# Side chains at the interface of a minibinder and a UspA domain protein

The starting design is a helical minibinder of 63 residues that rests its second and third helices against a UspA domain-containing protein from Alphaproteobacteria.

Target sequence: MPGTLIVGFDKTEASQRALAFAAAAAKATGATIHVVHILEWSPYSFLTAQELEERHKRRTEELSRAAELIAPAIQSLEAQNIAVTSDVRYGHAAELICEIAEQKPDAQIVIGRTGGFSVARRILGGMALALIQASPVPVTVVP

Starting binder: SIDFRPDFDRLEQILQKMRATKKLSPEEIRQLNRIADRVKKLGTKADRRRHREIMDGLWDAMD

In silico complex, binder last:
């Protein structure tokens, strides 16, 4: 049965190439694409009630902007008749993506390699390296 | 590893107060911060997941 391709997406050129790779694979296999955007988890420090309300307002605004950020990608996949779901989460990106992969049948992770021309950093970058070391499922890193 | 059950029990109490009253005391806010910092520095993957779940509830309760 077709599985799920989990795509980390932040609208960078690298993540757009990852999305395009996943779309081609989904067309070939009938897989569902799950588009994930992770917002940085910010620990609290010495919040007053006013600061808590300000943080809540910022959180609401960040979630709205993240939904707007991923909407064109979702629309593009739907236009290609690809089954798509999405999720916007606060947290540590590699950990959350692995958690999501554990919960989906026959999941694979598709991410873009971060930009830059340093060959050494293409494999040792933070999120890609963490996923390769920890992922419970296959990971495709798209150049 | 660190036992975070008391921390998460306290967070659940704070969440229930937010749901009921929409207000938290300065002490409760300091506890939110202390627990978040402890989970970040000392928590396992499961601890971070549980913390995130409770905090999402808290943010939703503020809506």
């Amino acid at each position: 049965m077709p599985g799920t391709l989990i795509v980390g997406f932040d609208k960078t050129e690298a993540s757009q190439r990852a999305l395009a790779f996943a779309a081609a694979a989904a067309k070939a296999t009938g897989a569902t694409i799950h588009v994930v955007h992770i917002l940085e988890w910010s620990p609290y420090s010495f919040l007053t009630a006013q600061e808590l309300e300000e943080r809540h307002k910022r959180r609401t605004e960040e979630l709205s902007r993240a939904a707007e950020l991923i909407a064109p990608a979702i629309q593009s996949l739907e236009a290609q008749n690809i089954a798509v779901t999405s999720d916007v989460r606060y947290g540590h990106a590699a950990e959350l993506i692995c958690e999501i992969a554990e919960q989906k049948p026959d999941a694979q992770i598709v991410i873009g390699r971060t930009g830059g021309f340093s060959v050494a950093r293409r494999i040792l970058g933070g999120m890609a390296l963490a996923l390769i070391q920890a992922s419970p499922v296959p990971v495709t890193v798209v150049p | 590893s660190i036992d975070f059950r008391p921390d998460f029990d306290r967070l659940e109490q704070i969440l229930q107060k937010m749901r009921a009253t929409k207000k938290l005391s300065p002490e409760e806010i300091r506890q939110l911060n202390r627990i978040a910092d402890r989970v970040k520095k000392l928590g396992t993957k499961a601890d971070r997941r549980r913390h995130r779940e409770i905090m999402d509830g808290l943010w939703d309760a503020m809506d």

Helix 2 follows a target loop, placing binder I29, N33 and K40 along the stretch from target P43 to A49. Helix 3 begins with K45, R48, R49 and R52, which face the target's acidic E95, E99 and E102. It ends with W59 and M62 lying on the target helix that carries L52 and H56.

All structures and outcomes here are computed predictions, untested by experiment. Each step mutates the binder and is compared with the baseline, the best design so far.

1. Gain, loss or no change from D37Q? A predicted gain. The aspartate on helix 2 has no stable partner, while glutamine just brushes target Y44, and binder R49 picks up a salt bridge to target E102. A longer, neutral side chain may sit more comfortably beside the aromatic loop. D37Q joins the baseline.

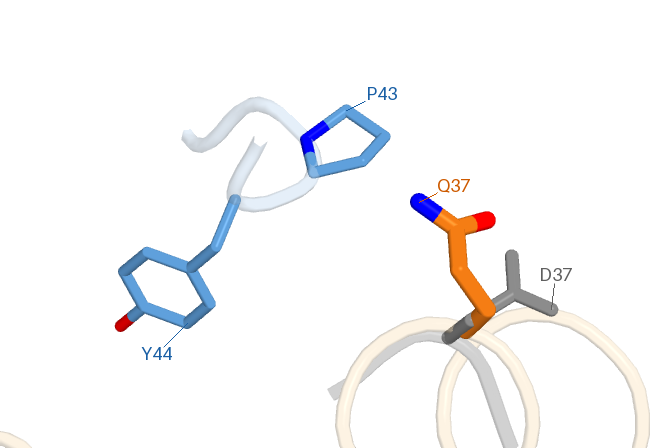
D37Q beside target P43 and Y44, with the old side chain gray, the new one orange and target residues blue. The close-ups each come from a single predicted structure, whose polar contacts are dashed; some don't hold up in repeat predictions, and the text doesn't count them.

2. Does the D63V variant hold onto the target as well as before? No, its predicted hold is far weaker. D63, the binder's last residue, hydrogen bonds to target H56. Valine's side chain cannot do so, and the variant has no reliable placement, suggesting that this polar contact helps fasten the binder's end.

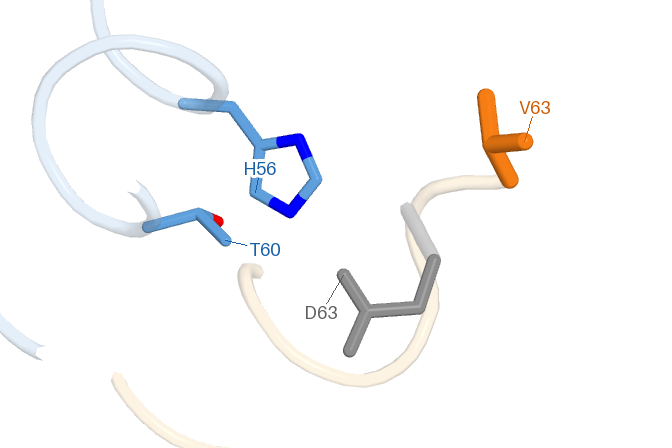
D63V laid onto the baseline pose, near target H56 and T60.

3. Does M62V enhance binding? No, it sharply reduces predicted binding. At the end of helix 3, methionine lies across target L52, E53 and H56; with valine, the binder's position becomes uncertain. The short, branched replacement probably cannot span that patch, and it is also less suited to a helix.

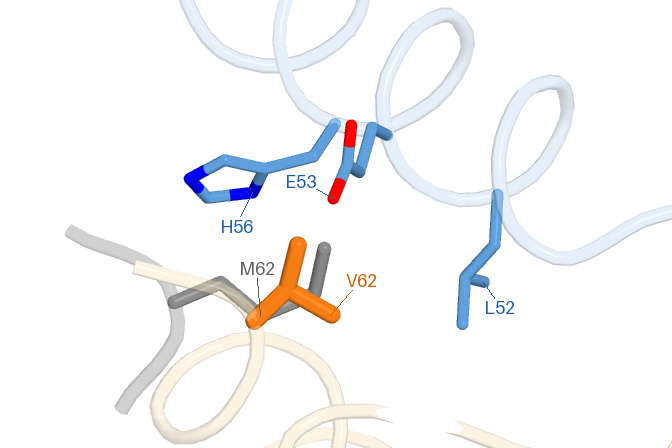
M62V with target L52, E53 and H56.

4. Is L32F/M62G a gain, a loss or neither? A large predicted loss, with no dependable pose. Binder L32 normally rests on target F46, and phenylalanine adds bulk there, while glycine removes the side chain covering target L52, E53 and H56. Losing methionine could be enough, given step 3, but the pair does not separate the effects.

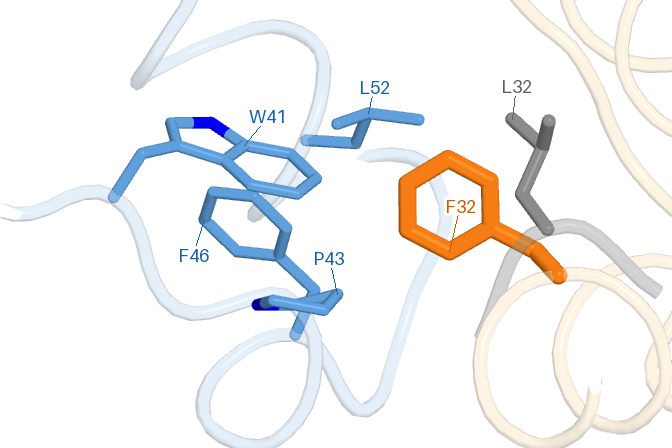
L32F among target W41, P43, F46 and L52.

5. Does A36L/M62S keep the baseline's grip? No, the modelled grip is much poorer, and no convincing arrangement emerges. Leucine enlarges the small alanine that meets target Y44, and serine leaves a short polar group where methionine lay against the target helix. Crowding at the loop, lost packing at the helix or both could be responsible.

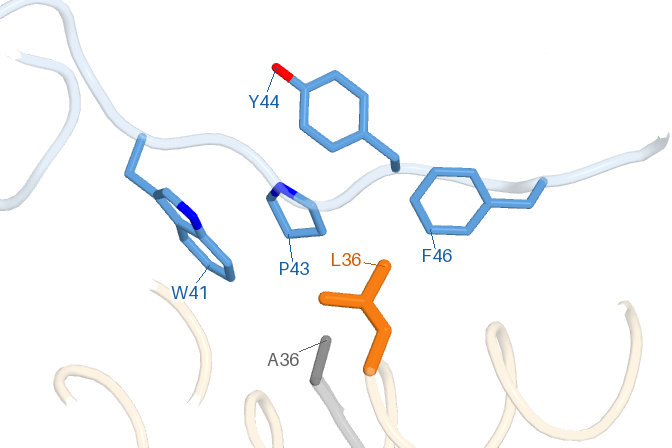
A36L beside target W41, P43, Y44 and F46.

6. Does R48A/R52V improve binding? No, predicted binding falls steeply. In the baseline, binder R48 forms a salt bridge with target E95, and binder R52 pairs with target E99 while leaning on L96. The replacements have neither the charge nor the reach, which may be why the binder cannot be placed with confidence.

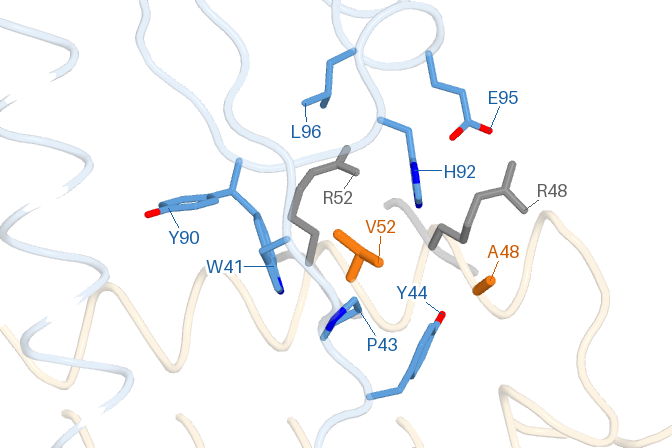
R48A and R52V with target W41, P43, Y44, Y90, H92, E95 and L96.

7. Gain, loss or no change from R48E? A predicted loss. Glutamate gives up the salt bridge to target E95 and hydrogen bonds to target H92 instead. Binder R49 gains a bridge to target E95 but loses the one to E102. This rearrangement seems to compensate only partly for putting a negative charge beside an acidic helix.

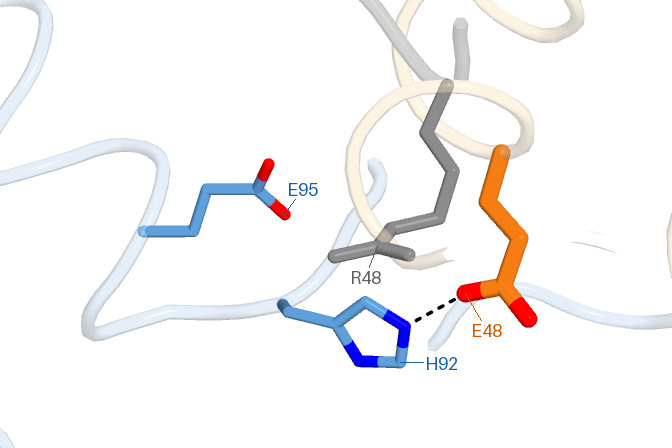
R48E next to target H92 and E95.

8. Does the A36F/K40E variant hold on as well as the baseline? Yes, about as well in the prediction. Binder position 36 trades target Y44 for P43, and position 40 lets go of target W41. Elsewhere, binder K45 meets target E95, while binder R49 loses its bridge to target E102. The gains and losses may roughly cancel, and neither mutation is kept.

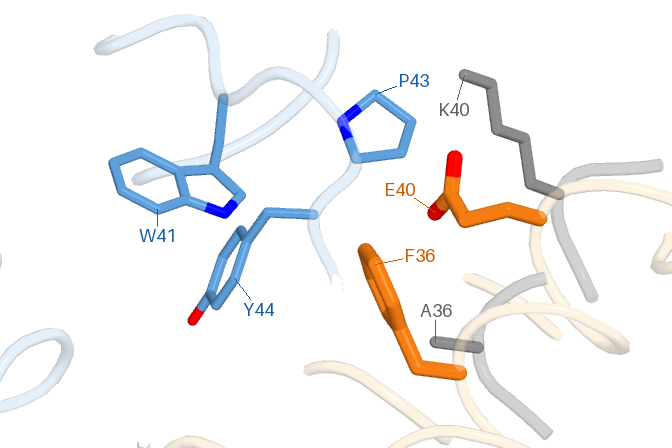
A36F and K40E alongside target W41, P43 and Y44.

9. Does A36Q/W59K strengthen binding? No, binding is predicted to be far weaker, with no settled pose. Binder W59 nestles among target Y44, L52, R55, H56 and R59. Lysine lacks that broad ring and brings positive charge near the target's arginines, a plausible penalty, although glutamine replacing the alanine beside target Y44 may also contribute.

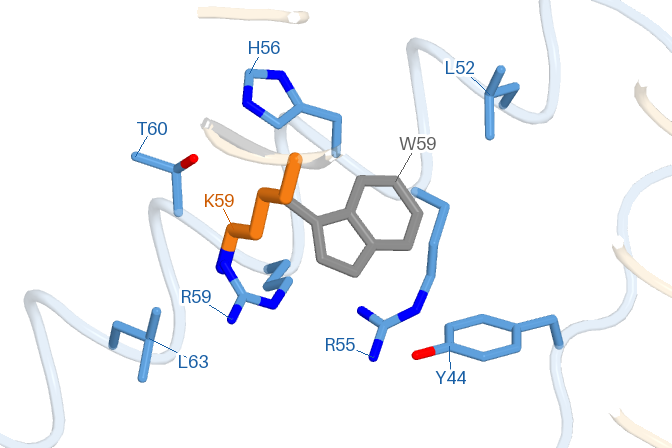
W59K laid onto the baseline pose, with target Y44, L52, R55, H56, R59, T60 and L63.

10. Does L32Y/N33Y bring a gain, a loss or no change? A large computed loss. Both original residues touch target F46, and binder N33 also hydrogen bonds to its backbone. The variant finds no trustworthy fit, perhaps because neighboring tyrosines are too bulky for a place where helix 2 runs so close to the loop.

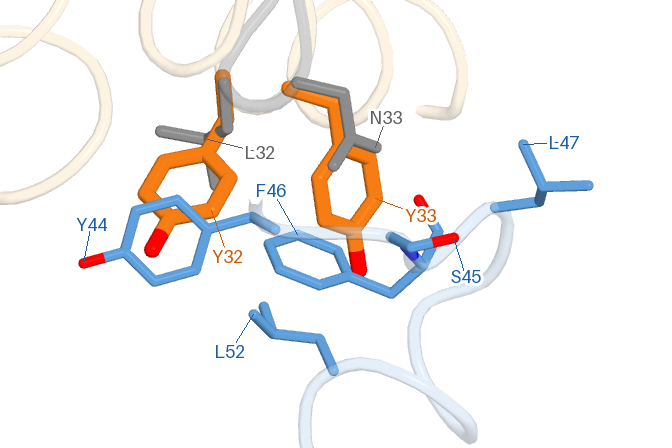
L32Y and N33Y laid onto the baseline pose, with target Y44, S45, F46, L47 and L52.

11. Is the hold on the target preserved with A36M/W59N? No, it is expected to be much weaker, and the binding geometry is uncertain. Methionine adds length beside target Y44, while asparagine is far too small to cover the surface that tryptophan spans between loop and helix. As in step 9, losing the ring is a likely cause, but it is not isolated.

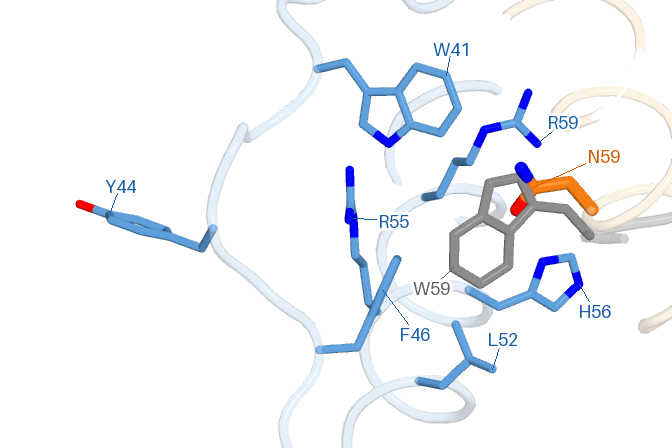
W59N amid target W41, Y44, F46, L52, R55, H56 and R59.

12. Does L32W enhance binding? No, it reduces predicted binding. Tryptophan keeps leucine's contact with target F46 and even adds a hydrogen bond to the backbone of target Y44. The contacts therefore do not explain the decline, though the larger ring may fit less comfortably than leucine.

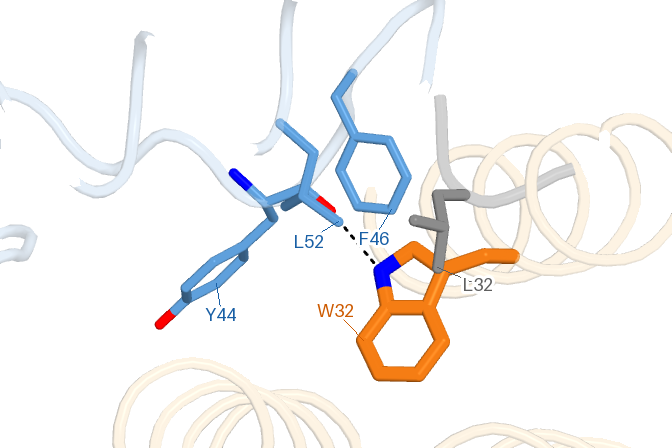
L32W with target Y44, F46 and L52.

13. Gain, loss or no change from R48S? A large predicted loss. Serine makes no lasting contact, so the bridge to target E95 disappears. Binder R49 also loses target E102, although binder K45 now touches target E95. Alongside the milder loss from R48E, which still reaches target H92, this suggests that length matters here as well as charge.

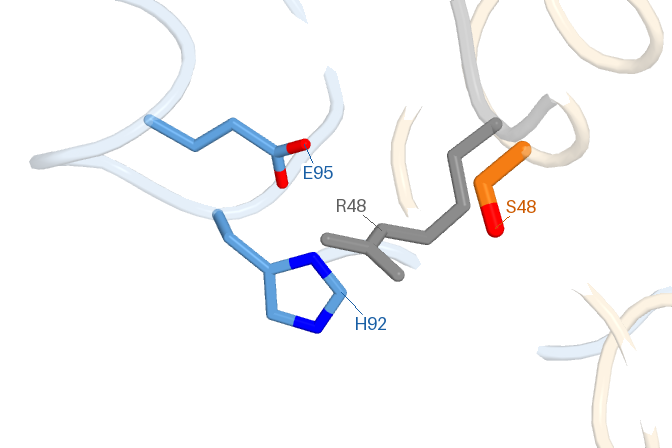
R48S near target H92 and E95.

14. Does the K40D/K45V variant hold on as well as before? Yes, and it is predicted to hold far better. Aspartate keeps lysine's contact with target W41 and adds P43. Valine exchanges a salt bridge to target E102 for packing against E95. Binder A36 and H51 now also reach target W41, and binder N33 meets target Y44. Shorter side chains may let the helices settle closer, though neither mutation can be credited alone. Both enter the baseline.

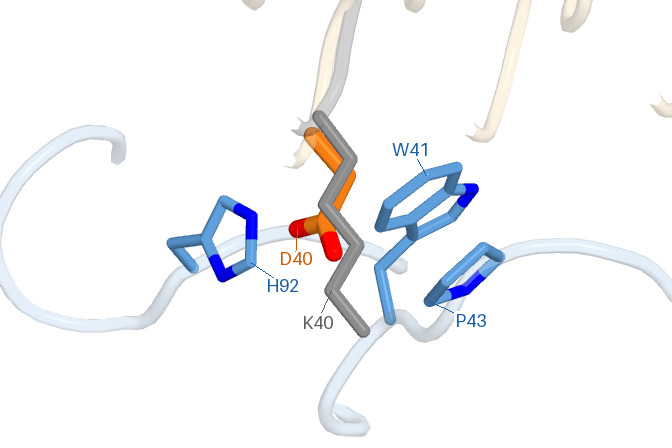
K40D with target W41, P43 and H92.

15. Does D40F/W59D improve binding? No, computed binding drops greatly. Phenylalanine still touches target W41 and P43, but binder A36 loses target W41. Aspartate at 59 keeps contact with target H56, including a hydrogen bond, and forms a salt bridge to target R59. Tryptophan's packing with target Y44, L52 and R55 is gone, however, and polar links may be a poor substitute.

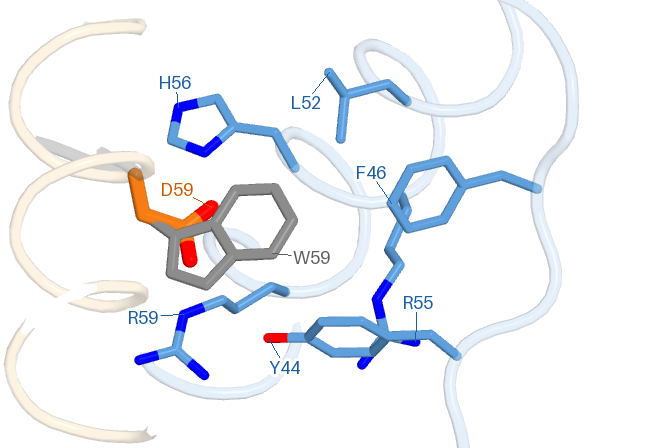
W59D among target Y44, F46, L52, R55, H56 and R59.

16. Is N33M/R49Y a gain, a loss or neither? A large predicted loss, leaving the binder without a credible position. Methionine cannot reproduce asparagine's hydrogen bond to the backbone of target F46, and tyrosine cannot make arginine's salt bridges to target E99 and E102. Each contacting helix gives up a polar attachment, and either could matter.

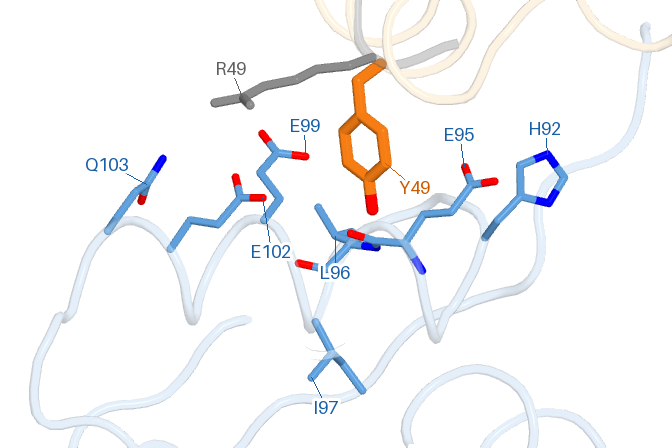
R49Y laid onto the baseline pose, with target H92, E95, L96, I97, E99, E102 and Q103.

17. Does A36F on its own maintain the hold? No, the modelled hold is weaker. Alanine sits against target W41 and Y44, whereas phenylalanine takes W41 and P43, the very residues that binder D40 now loses. Binder N33 also parts from target Y44. The ring seems to displace its neighbors, which could explain why it is tolerated in step 8, alongside K40E and without this closer packing.

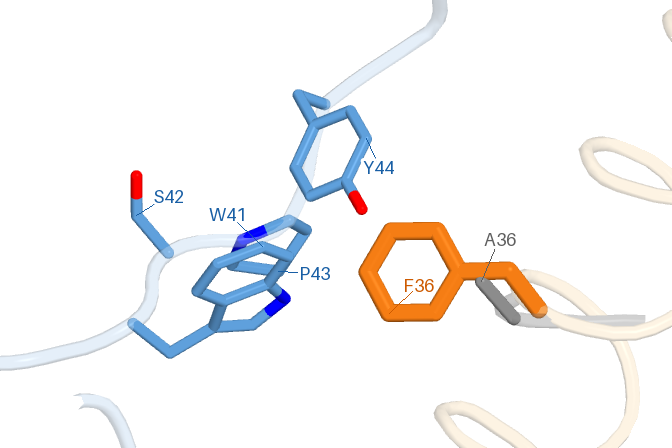
A36F beside target W41, S42, P43 and Y44.

18. Does L32F/R48A strengthen binding? No, predicted binding is far weaker. Phenylalanine still meets target F46, and alanine touches target H92 and E95 without the salt bridge. The binder shifts, bringing its V45 against target A94, C98 and A134, while its A36 and D40 leave target W41 and its N33 stops packing against target F46. The new contacts apparently do not repay those losses.

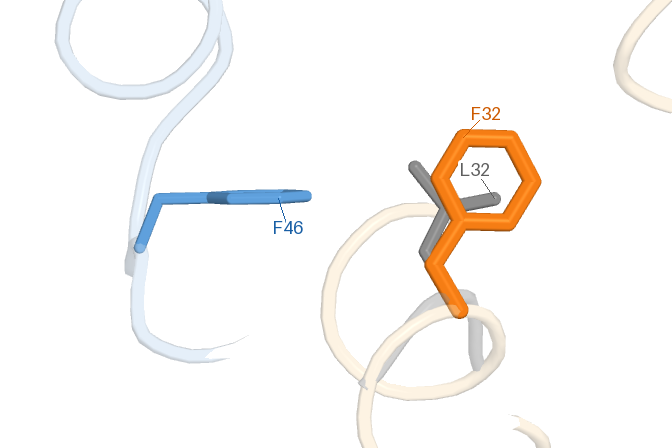
L32F by target F46, with the old binder laid onto the new pose.

19. Gain, loss or no change from N33S? A predicted gain. Serine no longer packs against target F46, but it preserves the hydrogen bond to that backbone and the contacts with target Y44 and S45. Binder I29 now reaches target L52, and binder R30 reaches target L47. A smaller polar residue may make the same bond while letting helix 2 lie closer. N33S is kept.

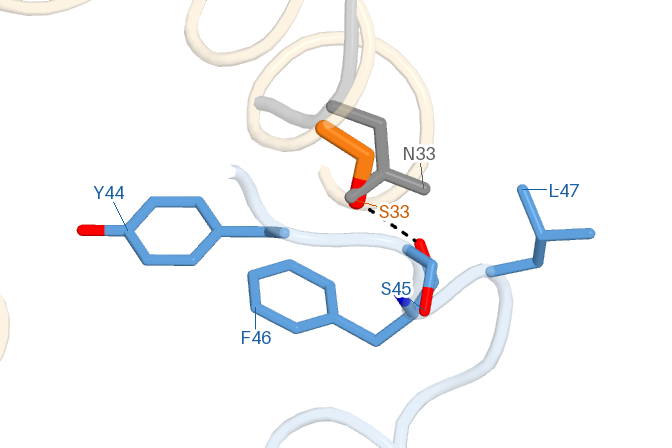
N33S along target Y44, S45, F46 and L47.

The best design of the series carries N33S/D37Q/K40D/K45V. It ranks far above the start and has a confidently predicted interface.

Final binder: SIDFRPDFDRLEQILQKMRATKKLSPEEIRQLSRIAQRVDKLGTVADRRRHREIMDGLWDAMD

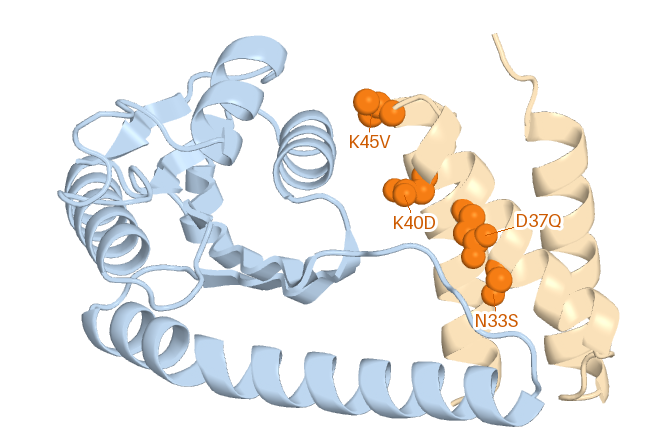
The final complex, with the target pale blue, the binder pale orange and side chains that differ from the start as orange spheres.

What does this target want from a binder? Along its loop from W41 to L47, the predictions favor modest side chains that allow a close approach. On the binder, that means leucine at 32, a small hydrogen-bonding serine at 33, alanine at 36 and neutral glutamine at 37. Aspartate at 40 is favored together with valine at 45, a combination judged only as a pair. No variant with an aromatic ring at binder position 32, 33, 36 or 40 improves on its baseline, even though the loop itself is rich in aromatics.

Opposite target E95, E99 and E102, the predictions favor long, positive side chains at binder positions 48, 49 and 52. The evidence is clearest for R48, since the others change only in pairs. Against the target helix from L52 to R59, they favor a broad tryptophan at binder position 59, a flexible methionine at 62 and an aspartate at 63 that can hydrogen bond to target H56. Single mutations support the last two, and every pair that removes the tryptophan fares far worse. The changes to avoid, by these predictions, are shrinking those packing residues, stripping the polar anchors and crowding the loop, even when the replacement offers a new contact of its own.